Substitutions in a minibinder against a SUKH-3 domain protein

The target is a SUKH-3 domain containing protein from Actinomycetes, possibly a single domain of the full protein.

Target sequence: MSGYDDASRQQKLLDAFPGASRVDVGSASVDHVSRLYELAGYEVGAELRGFLEEYRECSILWMYREMEDGVRIDAERALSFYPGNIRVFSQRVGRPLIPIGSAFETEEVVLIASDGDVFLAGDPGIQYVGNGFKQSMQAMISGNWDKTFF

The site is built from strands and loops. It includes the target's Tyr64 to Asp69, the stretch from Phe104 to Glu108, a patch around Asp123 and Pro124, and the tail from Trp145 to Phe149. The binder is a helical minibinder of 92 residues, and at the outset it has no reliable placement on the target.

Starting binder: MSPERRERVRRARDEARPVVRRIVEEAGADGSADEVVRRLEAELVAIIRSGDRDRALGFALAMVDEYRARGGNESYRKMYLVGFVYADRLED

The two are predicted to dock like this:
Amino acid sequence: MSGYDDASRQQKLLDAFPGASRVDVGSASVDHVSRLYELAGYEVGAELRGFLEEYRECSILWMYREMEDGVRIDAERALSFYPGNIRVFSQRVGRPLIPIGSAFETEEVVLIASDGDVFLAGDPGIQYVGNGFKQSMQAMISGNWDKTFF
Amino acid sequence: MSPERRERVRRARDEARPVVRRIVEEAGADGSADEVVRRLEAELVAIIRSGDRDRALGFALAMVDEYRARGGNESYRKMYLVGFVYADRLED
């Protein structure tokens, strides 16, 4: 049963991101991943749960000058970022942010707000990508987004 | 990118090339490509944090230049990728 769900998720993501060169999905259940977030002190409301149902464990990679790179949605990796840094990023943005994964060889944390705004953050600063995870991924794949650090 | 900014970045890139080369030679003396990348990224982040975006972009592009100057040696592929990611982020 879960193998069919994984295959369906993989195909759905491939269809959603036609510029991607590789999409992998993991086998973790939404309940398992939700528990990880709860143990880390995050409230798993309807919006986060909805996100996890579609994206809870996946890699979306594309060709950048013939080298694959991109975004990895992975709760264990995301929750391994130091919580103090996540709080600082949230304060600078002015809203609570939830780490959902990492991006690129620079290993920036991917953050999402309750309204669906997506950010990349790390030592050099924070960048706003877009509203909605799907739209933000499409923007990153196409390169059409505001890359200002703040 | 304006012509004025393009020229500032070109100068910054030229100035950064010997700095990048020196870091690669010093940190890579024991053959550790990971240490080279860590050292270069730390320097680049320091420049980004200083607010000098043109100098930061020049440095990131110099990392790409160094990879190419070494014939695309696979041991330094991460230097190229990190340099390229930051350059893409700093151009706008």

All the structures and binding changes here are computed predictions, and none has been measured.

Arg89→Asp probably leaves the binder holding the target less tightly, going by the prediction. The substitution turns a positive charge in the binder's fourth helix into a negative one. The site carries many acidic residues, so repulsion is plausible, but neither design docks clearly enough to show it. The starting design remains the current lead.

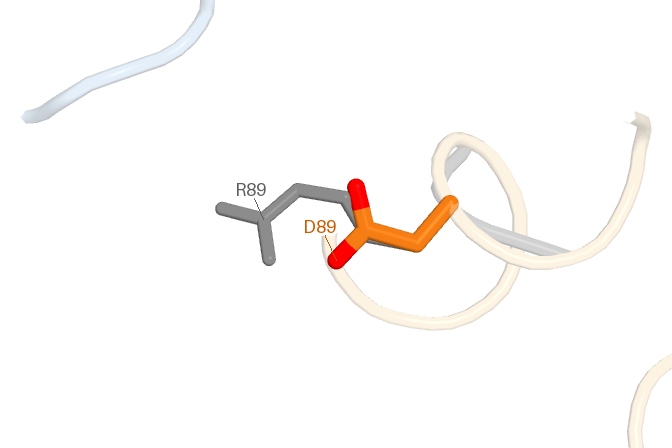
Arg89→Asp is shown with the old binder laid onto the new pose, the old side chain gray and the new one orange; target residues are blue in the close-ups, but none is near enough to draw here. Dashes in these pictures mark polar contacts in a single prediction; the description keeps to bonds found in a majority of the models.

Arg53→Ile + Lys78→Asn appears to impair predicted binding. The pair strips positive charge from the binder's third and fourth helices, which might be unhelpful against an acidic surface. There is no trustworthy arrangement before or after, so contacts cannot explain the loss or assign it to either substitution. Neither is kept.

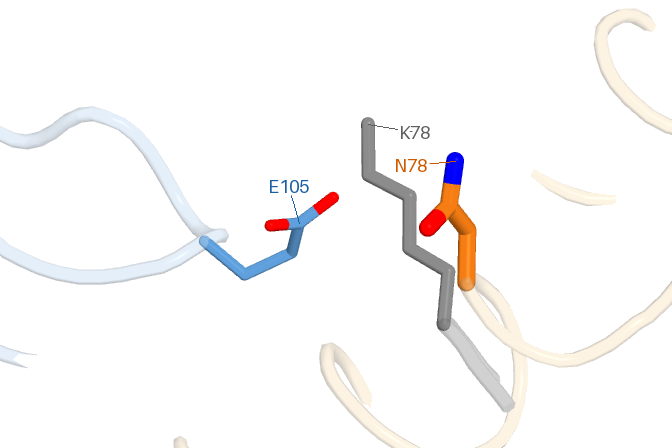
The binder's Lys78→Asn is shown with target Glu105.

When you put Tyr86→His + Arg89→Tyr into the binder, its computed affinity falls. Both positions lie in the fourth helix, where one ring becomes smaller and a charged side chain becomes aromatic. The binder still has no definite position on the target, so the cause stays open, and the starting design stands.

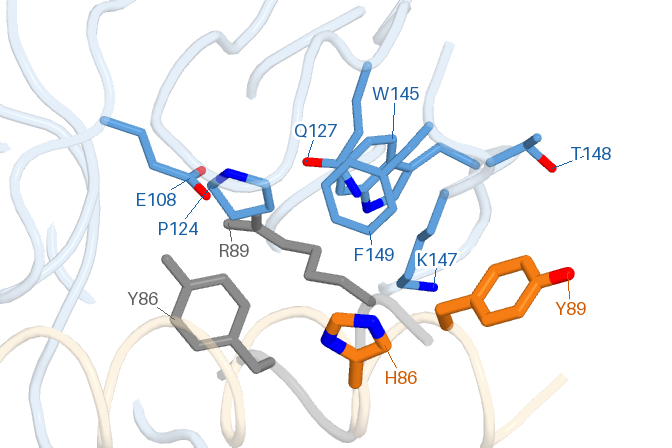
Tyr86→His + Arg89→Tyr is shown among target Glu108, Pro124, Gln127, Trp145, Lys147, Thr148 and Phe149.

The Val85→Thr variant, built from the current lead, is predicted to be the stronger binder. The complex now takes on a defined arrangement, with Thr85 in the fourth helix resting against the target's Tyr64, Phe104 and Thr106. Threonine has valine's branched shape, with a hydroxyl in place of one methyl. My inference is that it keeps the bulk needed for packing while better suiting a partly polar patch, although no specific hydrogen bond shows up. This variant becomes the current lead.

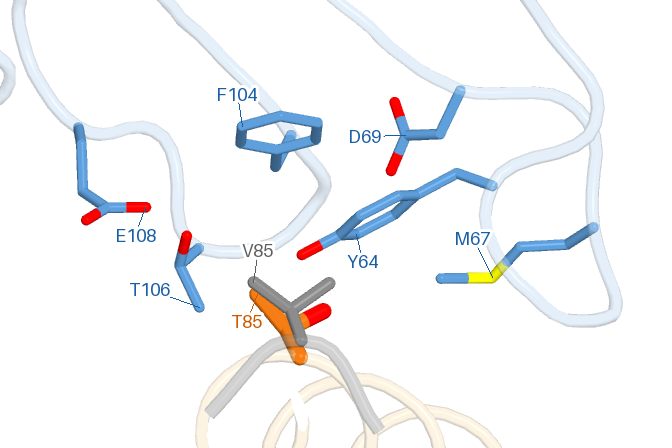
Val85→Thr is shown with target Tyr64, Met67, Asp69, Phe104, Thr106 and Glu108.

Asp92→Gly, compared with the current lead, produces roughly equivalent modelled binding. The aspartate, in the loop at the binder's very end, only grazes the target's Trp145 and Lys147, and glycine makes no lasting contact. There seems to be little to lose here, and with nothing gained, Asp92 stays.

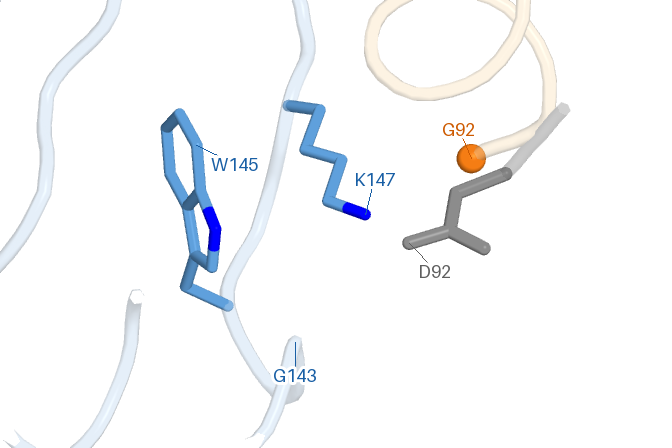
Asp92→Gly is shown near target Gly143, Trp145 and Lys147.

Glu91→Ile is expected to leave the binder gripping the target less tightly. Glu91, near the end of the fourth helix, forms a salt bridge with the target's Arg65. Isoleucine has no charge to offer, and the variant's placement becomes uncertain. Loss of the ion pair is the simplest explanation, and the glutamate is retained.

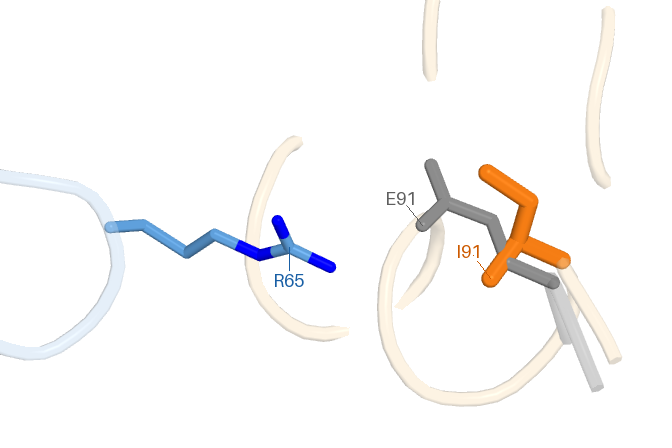
Glu91→Ile is shown beside target Arg65.

Leu90→Pro appears to impair predicted binding severely. The binder's Leu90 lies against the target's Phe149, and with proline there the binder no longer settles on the site. Proline lacks the backbone NH that a helix uses for hydrogen bonding, so it probably distorts the end of the fourth helix as well as giving up a hydrophobic contact. The substitution is dropped.

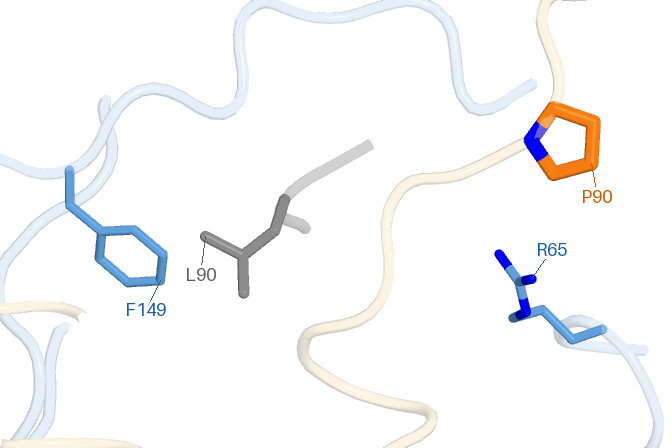
Leu90→Pro is shown with target Arg65 and Phe149, the variant laid onto the earlier design's pose.

When you put Phe84→Gln into the binder, modelled affinity rises sharply. The phenylalanine, in the fourth helix, presses against the target's Arg65 and Glu66, a highly charged spot for a large nonpolar ring. Glutamine still lies along Arg65 and also hydrogen bonds to it, including through the backbone. The gain could come from those bonds or from exchanging a rigid ring for a slimmer, more adaptable side chain, and this comparison cannot separate the two. Gln84 joins Thr85 in the current lead.

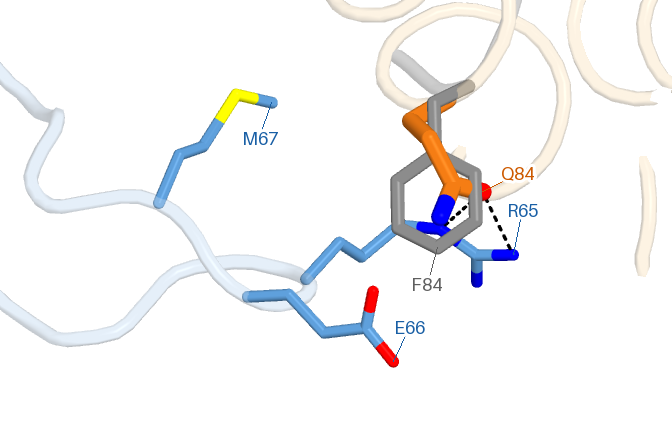
Phe84→Gln is shown with target Arg65, Glu66 and Met67.

The Glu41→Gln + Thr85→Ser variant is computed to be a weaker binder than the current lead it comes from. In the second helix, Glu41 only brushes the target's Thr106, whereas glutamine hydrogen bonds to that residue's backbone. Ser85 keeps its contact with the target's Tyr64 but lets go of Phe104 and Thr106.

The interface shifts elsewhere too. The binder's Tyr67, Arg77 and Tyr80 come to rest on target Met67, while its Ile48 leaves Phe149, its Tyr80 loses a hydrogen bond to Glu66, and its Gln84 loses the backbone bond to Arg65. I suspect threonine's missing methyl, but the two substitutions come together and either could be responsible. Neither is carried forward.

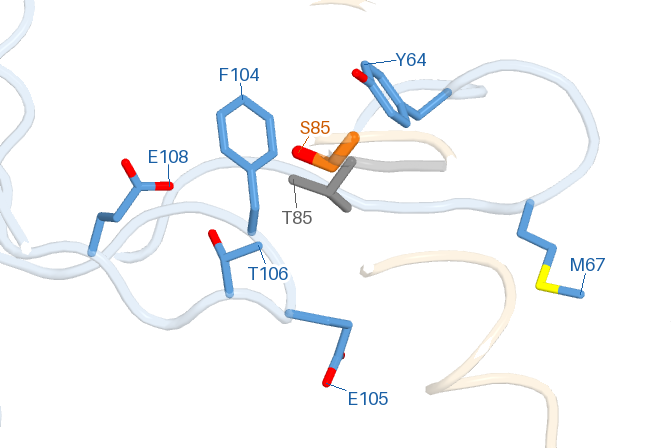
Thr85→Ser is shown with target Tyr64, Met67, Phe104, Glu105, Thr106 and Glu108.

Glu91→Ser, set against the current lead, produces looser predicted binding. The salt bridge to the target's Arg65 disappears, and the short serine finds no consistent partner. A polar replacement and a hydrophobic one have now both cost something, which suggests that this position needs glutamate's charge and reach. Glu91 stays.

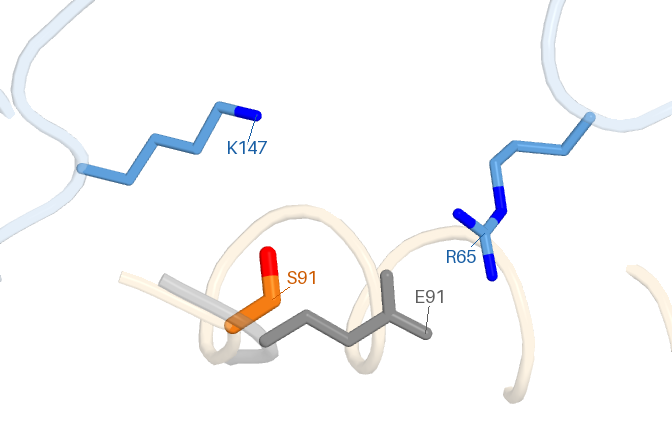
Glu91→Ser is shown with target Arg65 and Lys147.

Ile48→Met + Tyr86→Ser probably leaves the binder much less tightly bound, as modelled. In the current lead, Ile48 from the second helix touches the target's Pro124 and Phe149, while Tyr86 from the fourth covers Thr106 and Pro124. The variant loses any clear docking position. Serine cannot replace the surface of a ring, and methionine is more flexible than isoleucine, so the packing around Pro124 may give way, though the blame cannot be divided. The current lead is unchanged.

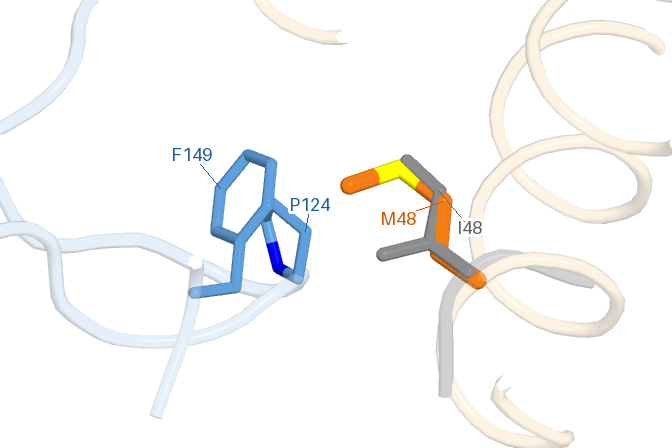
Ile48→Met is shown with target Pro124 and Phe149, the variant laid onto the earlier design's pose.

Gln84→Leu appears to have essentially no effect on computed binding. Leucine gives up the hydrogen bonds to the target's Arg65, but stays against that residue and also reaches Met67. Those bonds therefore look dispensable, or at least replaceable by packing. Since both side chains are smaller than phenylalanine, the earlier gain more likely reflects removal of the ring. The current lead keeps Gln84.

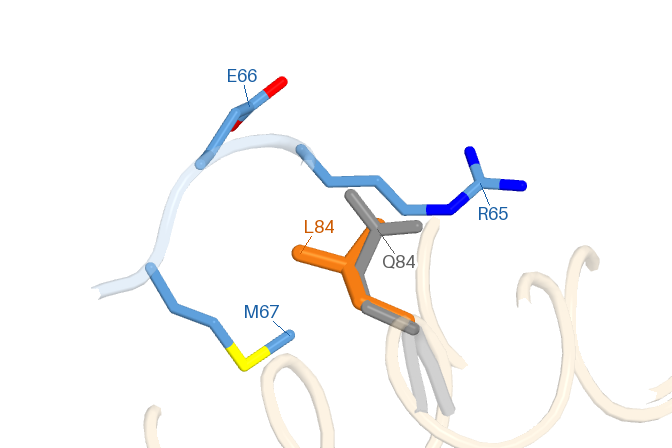
Gln84→Leu is shown with target Arg65, Glu66 and Met67.

When you put Glu41→His + Tyr86→Asp into the binder, predicted affinity falls steeply. Beforehand, the binder's Glu41 has only a glancing contact with the target's Thr106, while Tyr86 sits against both Thr106 and Pro124. Afterwards no dependable complex emerges. Placing a short, charged side chain where a ring was packed seems the likelier cause, but no variant changes Tyr86 alone, so that remains an inference. Both substitutions are discarded.

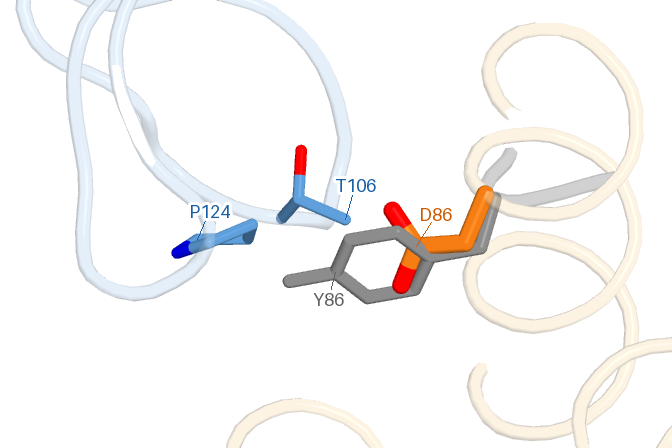
Tyr86→Asp is shown with target Thr106 and Pro124.

The Ile48→Trp + Leu90→Phe variant, made from the current lead, is predicted to be by far the stronger binder. Trp48 keeps isoleucine's contacts with the target's Pro124 and Phe149 and adds a hydrogen bond to the Pro124 backbone. Leu90 only skims Phe149 in the preceding design, whereas Phe90 lies against both Phe149 and Pro124. Aromatic faces pack well on proline and on other rings, so the larger side chains probably cover this patch more completely, although their separate shares are unknown.

Elsewhere, the binder's Arg49 gains a salt bridge to target Asp123, and its Tyr67 and Arg77 meet Met67. Its Val45 comes off Pro124, its Tyr80 loses the hydrogen bond to Glu66, and its Gln84 loses the backbone bond to Arg65. Both substitutions enter the current lead.

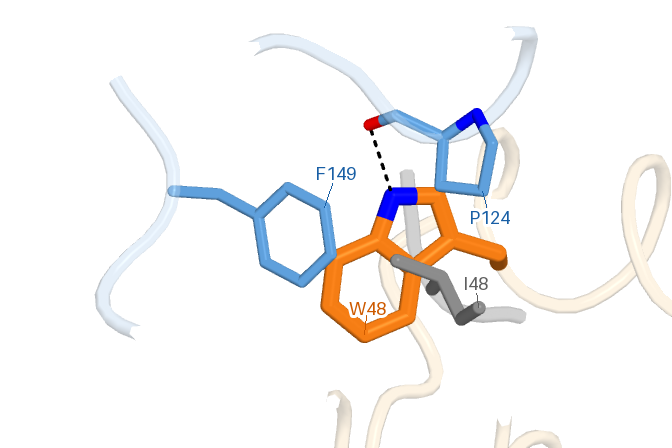
Ile48→Trp is shown with target Pro124 and Phe149.

Arg89→Glu, compared with the current lead, produces far looser modelled binding. The binder's Arg89 reaches from the fourth helix in among the target's Phe104, Gln127, Trp145, Lys147 and Phe149, pairing with Glu108 and hydrogen bonding to Gln127. Glutamate is shorter and would bring a negative charge toward Glu108, which plausibly explains why the variant has no convincing fit on the target. Arg89 is kept.

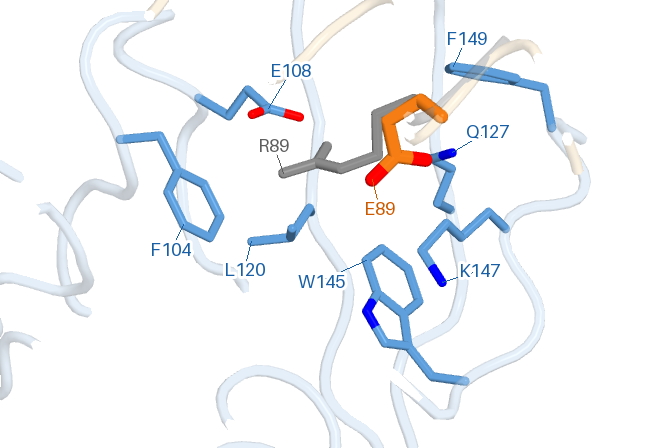
Arg89→Glu is shown with target Phe104, Glu108, Leu120, Gln127, Trp145, Lys147 and Phe149, the variant laid onto the earlier design's pose.

The best design overall carries Ile48→Trp + Phe84→Gln + Val85→Thr + Leu90→Phe. It is predicted to bind far better than the starting design, and its modelled interface is well defined.

Final binder: MSPERRERVRRARDEARPVVRRIVEEAGADGSADEVVRRLEAELVAIWRSGDRDRALGFALAMVDEYRARGGNESYRKMYLVGQTYADRFED

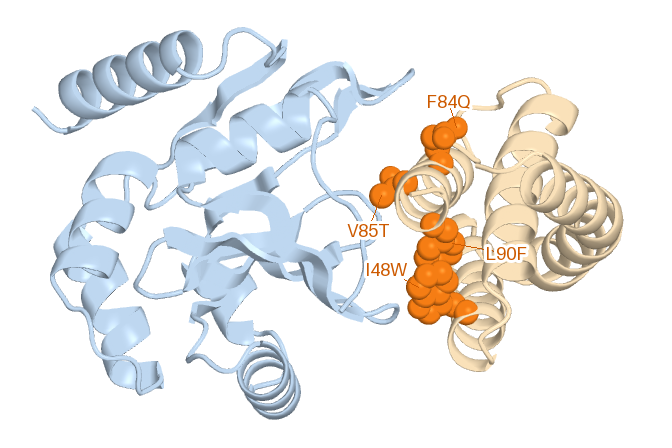
The whole final complex is shown with the target pale blue, the binder pale orange, and the side chains that differ from the start as orange spheres.

The predictions favor a binder that lays its fourth helix across the site, with the second helix helping to cover the target's Pro124 and Phe149. That patch is best served by large aromatic side chains, here the binder's Trp48 and Phe90 as a pair, with Tyr86 alongside. At binder position 85, threonine is preferred to valine and possibly to serine, which suggests a need for both branching and some polarity. Position 84 does about equally well with glutamine or leucine, and much worse with phenylalanine.

The favored design also matches charges, with the binder's Arg89 against target Glu108 and acidic side chains near target Arg65. Glutamate is preferred at binder position 91, although Asp88 is Arg65's salt bridge partner in the final model. The binder's Arg49, Arg68 and Arg77 pair with the target's Asp123, Glu66 and Glu105 respectively, but their importance is untested. The predictions argue against reversing the charge at 89, removing it at 91, putting proline into the helix at 90 and, less certainly, replacing Tyr86 with a smaller polar residue.